# Editing an antibody Fv against a phosphohexomutase domain protein

The target is an alpha-D-phosphohexomutase alpha/beta/alpha domain-containing protein from Nitrospiraceae.

Target sequence: MGLRLVEHTKKEEGVTINPAIFREYDIRGIWGKDLTEEVIEKTGRAFAFYLRNTLQKEKIKISIGRDVRLSSITLFHALSRGLLKSGIDVVDIGVCPTPLQYFSLFHLPVDGGVMITGSHNPPEFNGMKLSVGKETIYGEKIQNIKRIIEQGNFINGEGTIGAYEIIPAYREYLKKDFAQLGGIKVVVDAGKWYRRPCCASSDERPRL

Starting Fv, numbered sequentially along each chain: VH: EVQLQQSGTVLARPGTSVKMSCKASGYTSTFYGVHWVKQRPGQGLEWIGSIYTNSGEINYKQKFKGKAKLTAVTSASTAYMEVNSLTNEDSAVYYCTRVALLFGLAYWGQGTLVTVSA VL: DIQMTQTTSSLSASLGDRVTIGCRASQDIGGDLNWYQQKPDGAVRLLIYYASYLHSGVPSRFSGSGSGTHFSLTISNLEQEDIGTYFCHQVYNGRLTFGSGTKLEIK

Predicted structure:
């Protein structure tokens, strides 16, 4: 006895999808009304089909990041189910800012990604931005996702999911740039010395 | 850091079953489940199966279907493996491990030693 | 099933040596190959993921290379702590397969 979308089940073959969620630059709407687990799972299935046909690769990996909204974790699970059932591997980069999801496209050997974010919308909204390769899809490419859902053109497969901590990776990337400015680190160490005449957490040489 | 704490050593009689646990702790936002790996004395690592809580998928190596049963309690970040109809061939160290880092087994439990003897 | 072959079962080397351990897959697996070290006490750790990416905290003297069907783990400047057994592992599909392992000993 699962949840049923009574308002959208007048068709005998499936859920009716609000076409207004397929926007120029993203897929976006009200969680629980426009964006349900069933709709998002089908979106994952459709994105997998789109990726396979666009990239012509047998094994495809994508990164998925999300914001802190309560609905974002539920969208993530539903989207991941659709992708995994379609044979797409998912790299969960966790809660992160949108720029770090874009960073993942360059830093990791992934074939695309998704950022789940409500952006500046009120709390009941959410959405997702889709990338193929290193570029976000938009316009007719998003409308193709809608068409694939409507046609039911899905692929089947067994994908896997695993976490990757993108924030530590980004910090290490920044440290490489900062290390090339080694003089800055030396100044910080000297400042520490002036503030404690005797000790840090360890013994000072003057005591010996 | 993420840690996997496994249940302790088991001494078991032939024909019985054993249920072992693997509890994840540390700073992780999502528990997906685990992979289980068997190692007999002096032998290599053998994959038993996996449980993924987000997709509902449970996969077994063919020889372990019906022999091992994988379950998980997502809210407790704990996975379980039950091995039934124990024989001497089941005497091994059993590891749980989690996938991260582009599908590497990045986190390993300390292993559970199971010894089956009359 | 994808078979992973490590033809060298054991290897002896001296401190400071450069050591290379090979692994072959029975089919093209792209970069979906990992390397693990198992210490003599049984502890296992990930060294290399996706054929060549170094795991955090692993010394830079470890490196991985290869793609498709042929892969290598290299230890440059062998140290005493590198004693253990090294396993390759495919993650191309959800039915994971390990190589048989290569035991490394110091002379």
């Amino acid at each position: 006895m699962g949840l049923r979308l009574v308002e959208h089940t007048k068709k005998e073959e499936g859920v009716t999808i609000n076409p207004a969620i397929f926007r120029e630059y993203d897929i976006r709407g009200i969680w629980g009304k426009d964006l349900t687990e069933e709709v998002i799972e089908k979106t994952g299935r459709a994105f997998a089909f789109y990726l396979r046909n666009t990239l012509q690769k047998e094994k495809i990996k994508i990164s998925i990041g999300r914001d802190v909204r309560l609905s974002s974790i539920t969208l993530f699970h539903a989207l991941s189910r659709g992708l995994l059932k379609s044979g797409i591997d998912v790299v969960d980069i966790g809660v992160c800012p949108t720029p770090l999801q874009y960073f993942s496209l360059f830093h990791l050997p992934v074939d695309g990604g998704v950022m789940i974010t409500g952006s500046h919308n009120p709390p009941e909204f959410n959405g997702m931005k889709l990338s193929v390769g290193k570029e976000t899809i938009y316009g007719e490419k998003i409308q193709n996702i809608k068409r694939i859902i409507e046609q039911g053109n899905f692929i089947n497969g067994e994908g896997t999911i695993g976490a990757y901590e993108i924030i530590p990776a980004y910090r290490e990337y920044l440290k490489k740039d900062f290390a090339q400015l080694g003089g800055i680190k030396v100044v910080v160490d000297a400042g520490k010395w002036y503030r404690r005449p005797c000790c840090a957490s360890s013994d000072e040489r003057p005591r010996l | 850091e993420v840690q996997l704490q496994q249940s302790g050593t088991v001494l078991a009689r032939p024909g019985t079953s054993v249920k072992m646990s693997c509890k994840a702790s540390g700073y992780t936002s999502t528990f997906y489940g685990v992979h289980w790996v068997k190692q007999r004395p002096g032998q290599g690592l053998e994959w038993i199966g996996s449980i993924y809580t987000n997709s509902g998928e449970i996969n077994y190596k063919q020889k372990f279907k019906g022999k091992a049963k994988l379950t998980a309690v997502t809210s407790a970040s704990t996975a379980y493996m039950e091995v039934n109809s124990l024989t001497n061939e089941d005497s091994a160290v059993y590891y749980c491990t989690r996938v991260a880092l582009l599908f590497g087994l990045a986190y390993w439990g300390q292993g559970t030693l199971v010894t089956v003897s009359a | 099933d994808i078979q992973m072959t490590q033809t060298t079962s054991s290897l002896s080397a001296s401190l400071g040596d450069r050591v290379t351990i090979g692994c072959r897959a029975s089919q093209d697996i792209g970069g979906d190959l990992n390397w693990y070290q198992q210490k003599p006490d049984g502890a296992v750790r990930l060294l290399i993921y996706y054929a060549s990416y170094l795991h955090s905290g692993v010394p830079s003297r470890f490196s991985g290379s290869g793609s498709g069907t042929h892969f290598s783990l290299t230890i440059s400047n062998l140290e005493q702590e590198d004693i253990g057994t090294y396993f390759c592992h495919q993650v191309y599909n959800g039915r994971l397969t390990f190589g048989s392992g290569t035991k490394l000993e110091i002379k």

The structures and binding effects described here all come from computation rather than measurement.

## 1. VH Y52M

Is the VH Y52M variant a stronger binder? No, it is predicted to be weaker. In the starting design, our first template, VH Tyr52 in CDR-H2 rests against target Ile161. With methionine there, the antibody cannot be placed reliably on the target. Methionine is hydrophobic too, but a flexible chain may be a poor substitute for a flat ring. The template keeps its tyrosine.

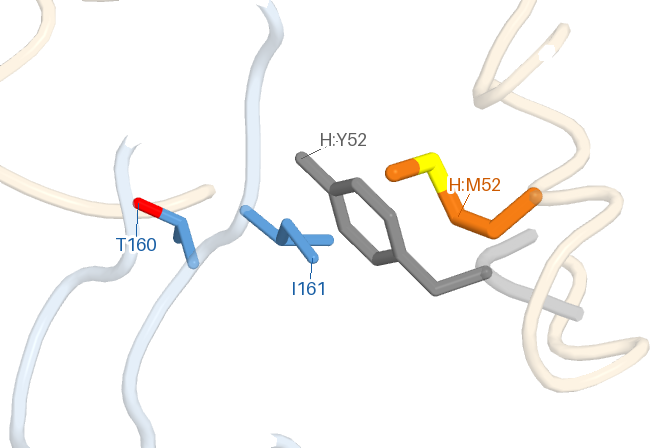
VH Y52M beside target Thr160 and Ile161, with the old side chain in gray, the new one in orange and target residues in blue. Only one of the repeated predictions is pictured each time, with dashes for its possible hydrogen bonds; some don't hold up in repeat predictions, and the text doesn't count them.

## 2. VL Y50F

What impact does VL Y50F have on binding strength? Predicted strength falls sharply. VL Tyr50 in CDR-L2 lies against target Pro109, whereas the phenylalanine variant has no trustworthy binding position. Aromatic rings pair well with proline, yet this edit keeps the ring and removes only the hydroxyl, so that contact does not explain the loss. The edit is dropped.

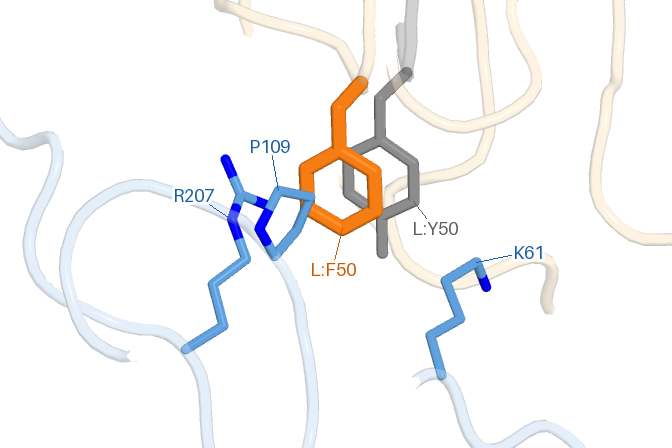
VL Y50F with target Lys61, Pro109 and Arg207.

## 3. VH T30S

Does binding survive VH T30S intact? No, it is expected to weaken greatly. VH Thr30 in CDR-H1 only grazes target Arg66, Ile73, His77 and Asp92, but with serine the whole complex becomes uncertain. Such light contacts offer little explanation, although threonine's branched side chain may help shape the loop. The template is unchanged.

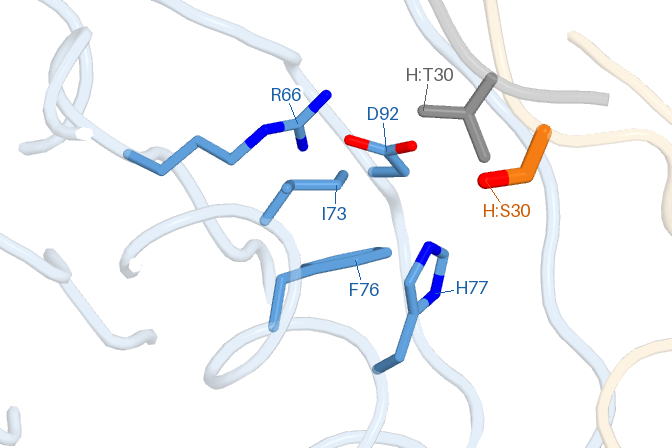
VH T30S with target Arg66, Ile73, Phe76, His77 and Asp92.

## 4. VH L101F and VH F103L

Do VH L101F and F103L leave binding intact? No, they severely impair modelled binding. In the template's CDR-H3, VH Leu101 forms a backbone-to-backbone hydrogen bond with target Ala163 and leans on target Tyr164. VH Phe103 nestles among target Lys61, Asp89, Val90, Val91, Thr160 and Ile161.

Swapping the two side chains leaves no dependable complex. The loop's composition is the same, which suggests that shape matters beyond hydrophobicity, though neither edit can be blamed alone. Both are discarded.

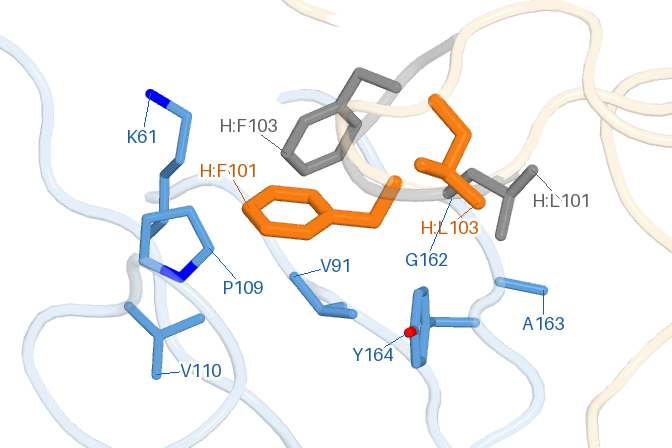
VH L101F and F103L with target Lys61, Val91, Pro109, Val110, Gly162, Ala163 and Tyr164.

## 5. VH V99K

Does VH V99K make a stronger binder? No, the prediction is a much weaker one. VH Val99 in CDR-H3 brushes target Ile161, Gly162 and Ala163, while the lysine variant finds no convincing fit. A long, charged side chain is probably hard to accommodate beside this uncharged stretch. Valine stays.

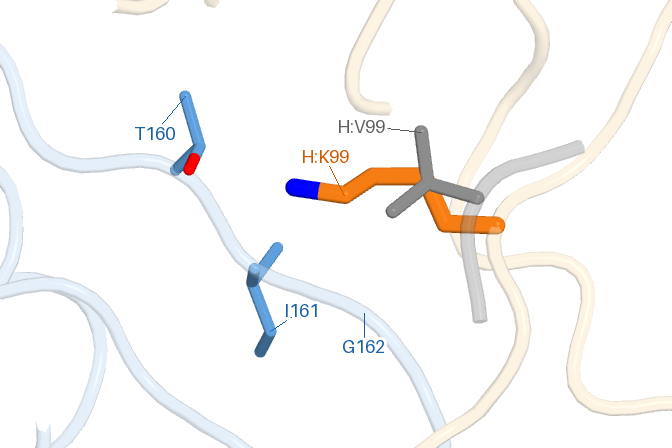
VH V99K, laid onto the template's pose, with target Thr160, Ile161 and Gly162.

## 6. VH S55A and VL G94S

How do VH S55A and VL G94S affect binding strength? Computed strength increases greatly. In CDR-H2, VH Ala55 skims target Arg81 and Leu84, just as serine does. In CDR-L3, VL Gly94 hardly reaches target Thr160, but its replacement brings a hydroxyl and hydrogen bonds to target Glu158.

Elsewhere, VH Leu102 gains contact with target Leu108 and a backbone-to-backbone hydrogen bond with target Ala163. The new bonds plausibly help, but the credit belongs to the pair of edits. This variant becomes the template.

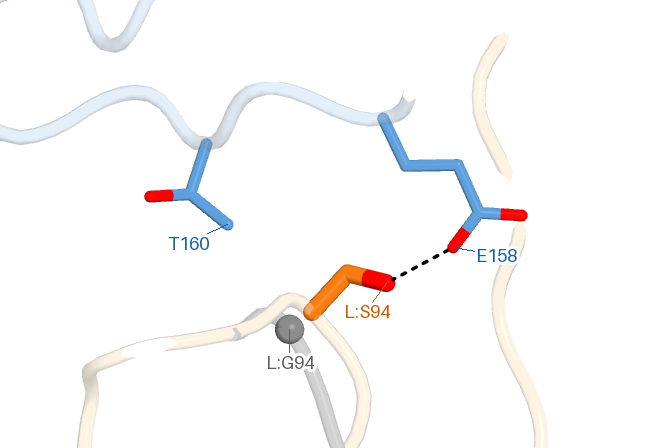
VL G94S with target Glu158 and Thr160.

## 7. VH F103Y

Does binding come through VH F103Y intact? No, it is predicted to weaken drastically. VH Phe103 now sits among target Lys61, Asp89, Val91, Thr160, Ile161 and Gly162, and with tyrosine the antibody's placement is unresolved. This snug, partly hydrophobic site may have no room for an added hydroxyl. The template retains phenylalanine.

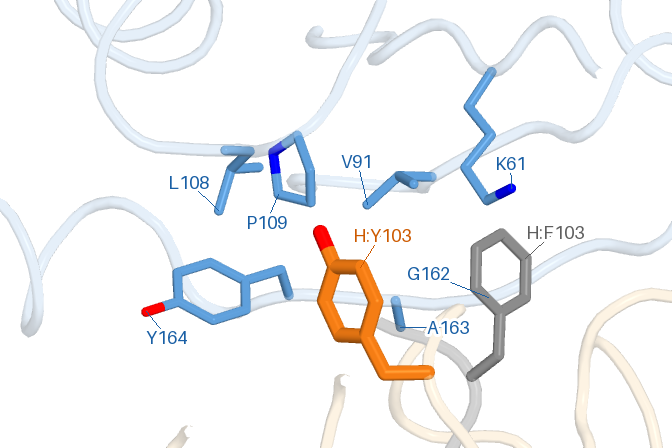
VH F103Y, laid onto the template's pose, with target Lys61, Val91, Leu108, Pro109, Gly162, Ala163 and Tyr164.

## 8. VL Y50N and VL Y53F

Do VL Y50N and Y53F leave binding intact? No, modelled binding suffers badly. In CDR-L2, VL Tyr50 rests on target Pro109, while VL Tyr53 lightly meets target His107 and Pro109. The variant yields no reliable contacts to compare. Its result is consistent with a need for the whole tyrosine at VL position 50, as step 2 suggests, though Y53F may contribute. Neither edit is kept.

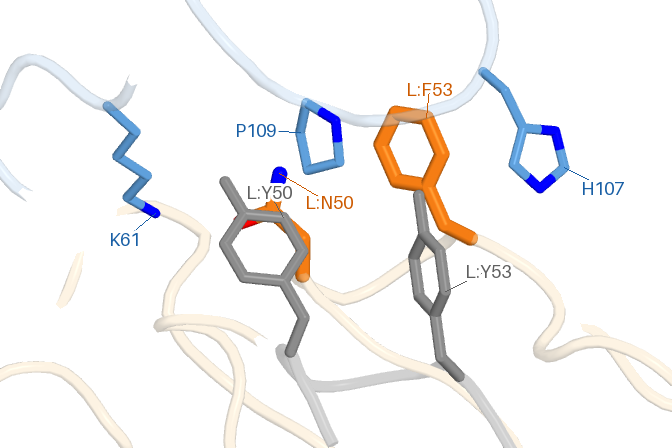
VL Y50N and Y53F with target Lys61, His107 and Pro109.

## 9. VH F103P and VL S94G

Is the variant with VH F103P and VL S94G a stronger binder? No, it is computed to be far weaker. The edits remove both the well-surrounded ring of VH Phe103 and the VL Ser94 hydroxyl that bonds to target Glu158. Proline may also distort CDR-H3. No credible complex emerges, the two effects cannot be separated, and the template stands.

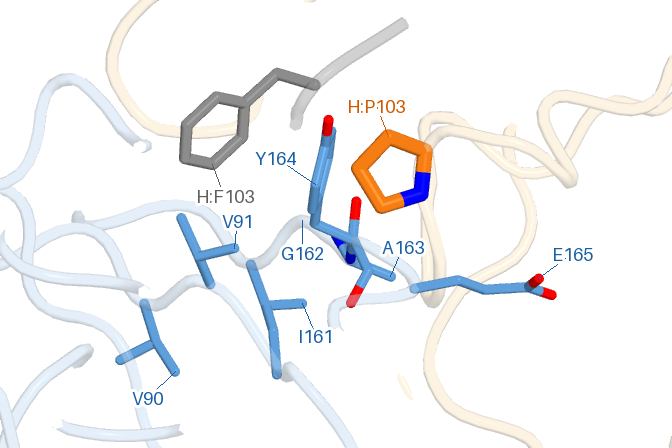
VH F103P, laid onto the template's pose, with target Val90, Val91 and Ile161 through Glu165.

## 10. VH Y52W and VL Y49V

What do VH Y52W and VL Y49V do to binding strength? Predicted strength drops steeply. In the template, VH Tyr52 contacts target Ile161, and the framework residue VL Tyr49 lies against target Tyr164. Where the variant sits is unclear. Tryptophan may be too bulky, valine may be too short to replace a ring, or both. The pair is set aside.

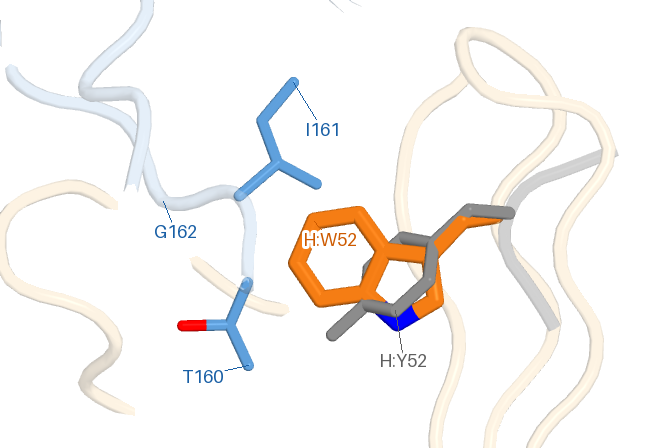
VH Y52W, laid onto the template's pose, with target Thr160, Ile161 and Gly162.

## 11. VH N54G

Does binding survive VH N54G intact? Yes, and it is predicted to improve. VH Asn54 in CDR-H2 presses against target His77 and hydrogen bonds to it, whereas glycine only grazes it. The contacts therefore do not explain the gain. Glycine can adopt backbone angles that other residues disfavor, so it may let the loop settle more comfortably. The edit joins the template.

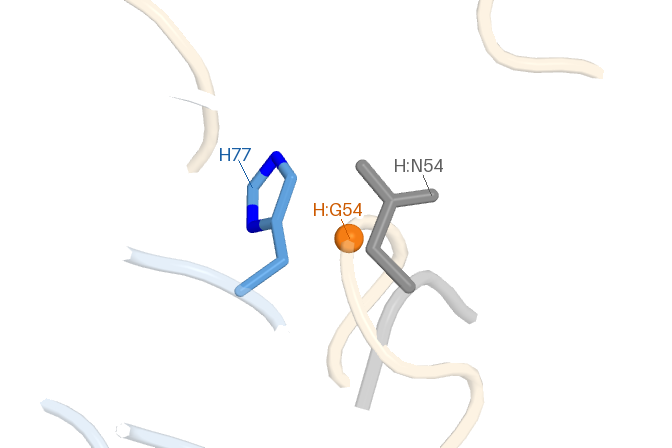
VH N54G with target His77.

## 12. VH E57V and VL L96W

Do VH E57V and VL L96W leave binding intact? Yes, and they improve modelled binding. VH Glu57 in CDR-H2 has only faint contact with target Arg81, Leu84 and Lys85, while valine settles against that arginine and leucine. VL Leu96 in CDR-L3 has no lasting target contact, but the larger tryptophan reaches target Thr160.

Nearby, VH Tyr52 gains contact with target Thr160, VH Asn59 meets target Glu158, and the VH Ala55 backbone hydrogen bonds to target Arg81. In exchange, VH Leu102 leaves target Leu108, the VL Tyr92 backbone loses a hydrogen bond to target Lys59, and VL Ser94 loses its bond to the target Glu158 side chain. Closer nonpolar packing seems to outweigh these losses, and both edits enter the template together.

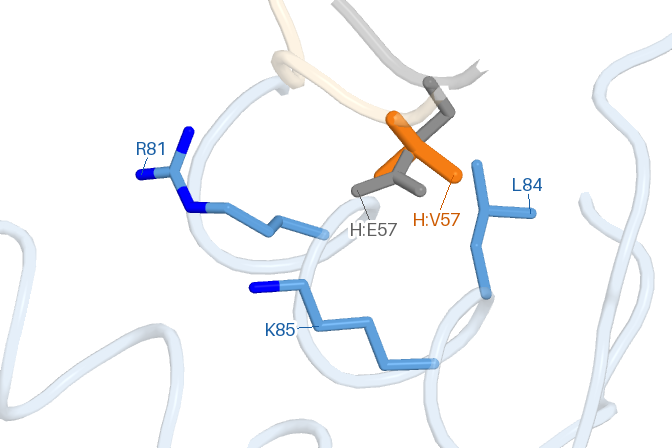
VH E57V with target Arg81, Leu84 and Lys85.

## 13. VL N93D

Is the VL N93D variant a stronger binder? No, it is expected to bind about as well. Asparagine and aspartate at this CDR-L3 position both merely brush target Lys59, so the new negative charge earns no salt bridge. Neighboring VL Tyr92 loses its packing against target Glu58 and its backbone hydrogen bond to target Lys61, with little apparent cost. The template keeps asparagine.

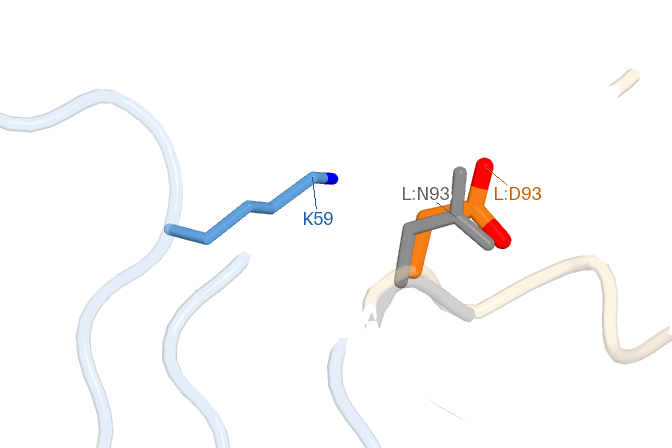
VL N93D with target Lys59.

## 14. VH Y52R and VH A100V

What impact do VH Y52R and A100V have on binding strength? Computed strength decreases greatly. VH Tyr52 now lies against target Leu84, Thr160 and Ile161 and hydrogen bonds to the backbone of that isoleucine. Arginine keeps only the packing against target Ile161, adding a salt bridge to target Asp92. In CDR-H3, VH Ala100 grazes target Ala163, and valine extends that light touch to target Tyr164.

VL Ser94 regains its bond to the target Glu158 side chain, but VH Val57 loses target Arg81, and VH Asn59 loses target Glu158 and Gly159. The salt bridge apparently cannot offset a looser CDR-H2, although A100V may share the blame. Both edits are rejected.

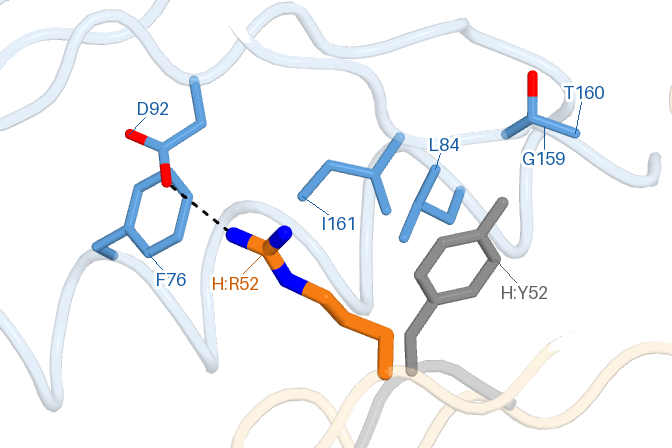
VH Y52R with target Phe76, Leu84, Asp92, Gly159, Thr160 and Ile161.

## 15. VH Y52G and VH A100Y

Does binding survive VH Y52G and A100Y intact? No, it is predicted to weaken severely. VH Gly52 keeps none of tyrosine's steady contacts with target Leu84, Thr160 and Ile161. VH Tyr100 goes beyond alanine's slight contact with target Ala163, resting against target Glu165 and hydrogen bonding to it. That gain probably cannot repay the missing ring, though neither edit is tested alone. The template does not change.

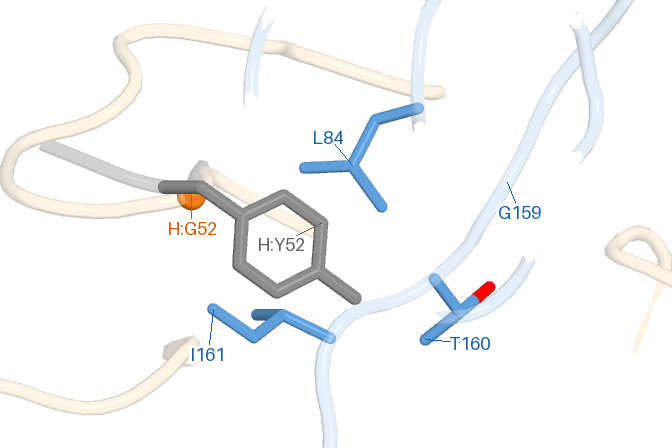
VH Y52G with target Leu84, Gly159, Thr160 and Ile161.

## What this target wants from a binder

The best design is the template from step 12, predicted to bind far better than the start. It carries VH N54G, S55A and E57V with VL G94S and L96W.

Final sequence: VH: EVQLQQSGTVLARPGTSVKMSCKASGYTSTFYGVHWVKQRPGQGLEWIGSIYTGAGVINYKQKFKGKAKLTAVTSASTAYMEVNSLTNEDSAVYYCTRVALLFGLAYWGQGTLVTVSA VL: DIQMTQTTSSLSASLGDRVTIGCRASQDIGGDLNWYQQKPDGAVRLLIYYASYLHSGVPSRFSGSGSGTHFSLTISNLEQEDIGTYFCHQVYNSRWTFGSGTKLEIK

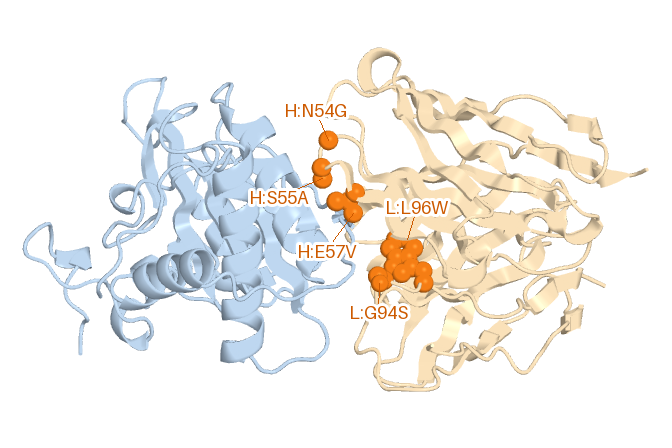
The whole final complex, with the target in pale blue, the binder in pale orange and side chains that differ from the start as orange spheres.

The predictions favor a close fit along the target segment from Glu158 to Tyr164. VH Leu101 and Leu102 pair their backbones with that of target Ala163, while VH Phe103 fills the site around target Val91 and Ile161, where even tyrosine fares poorly. Tyrosine is the favored residue among those tried at VH position 52, offering both a ring and a hydrogen bond, and at VL position 50, against target Pro109.

Polar contacts surround this core: VH Tyr32 bonds to target Asp92, VL Asp32 forms a salt bridge with target Lys61, VL Tyr92 bonds to target Glu58, and VL Ser94 bonds to the target Glu158 backbone. The favored combination also has small residues at VH positions 54 and 55, valine at VH position 57 and tryptophan at VL position 96, though only the glycine is tested alone.

The predictions discourage reshuffling the hydrophobic residues of CDR-H3, placing lysine at VH position 99, or trimming VH Thr30 to serine. They favor keeping the established aromatic contacts and refining the loops around them over trading those rings for new polar bonds.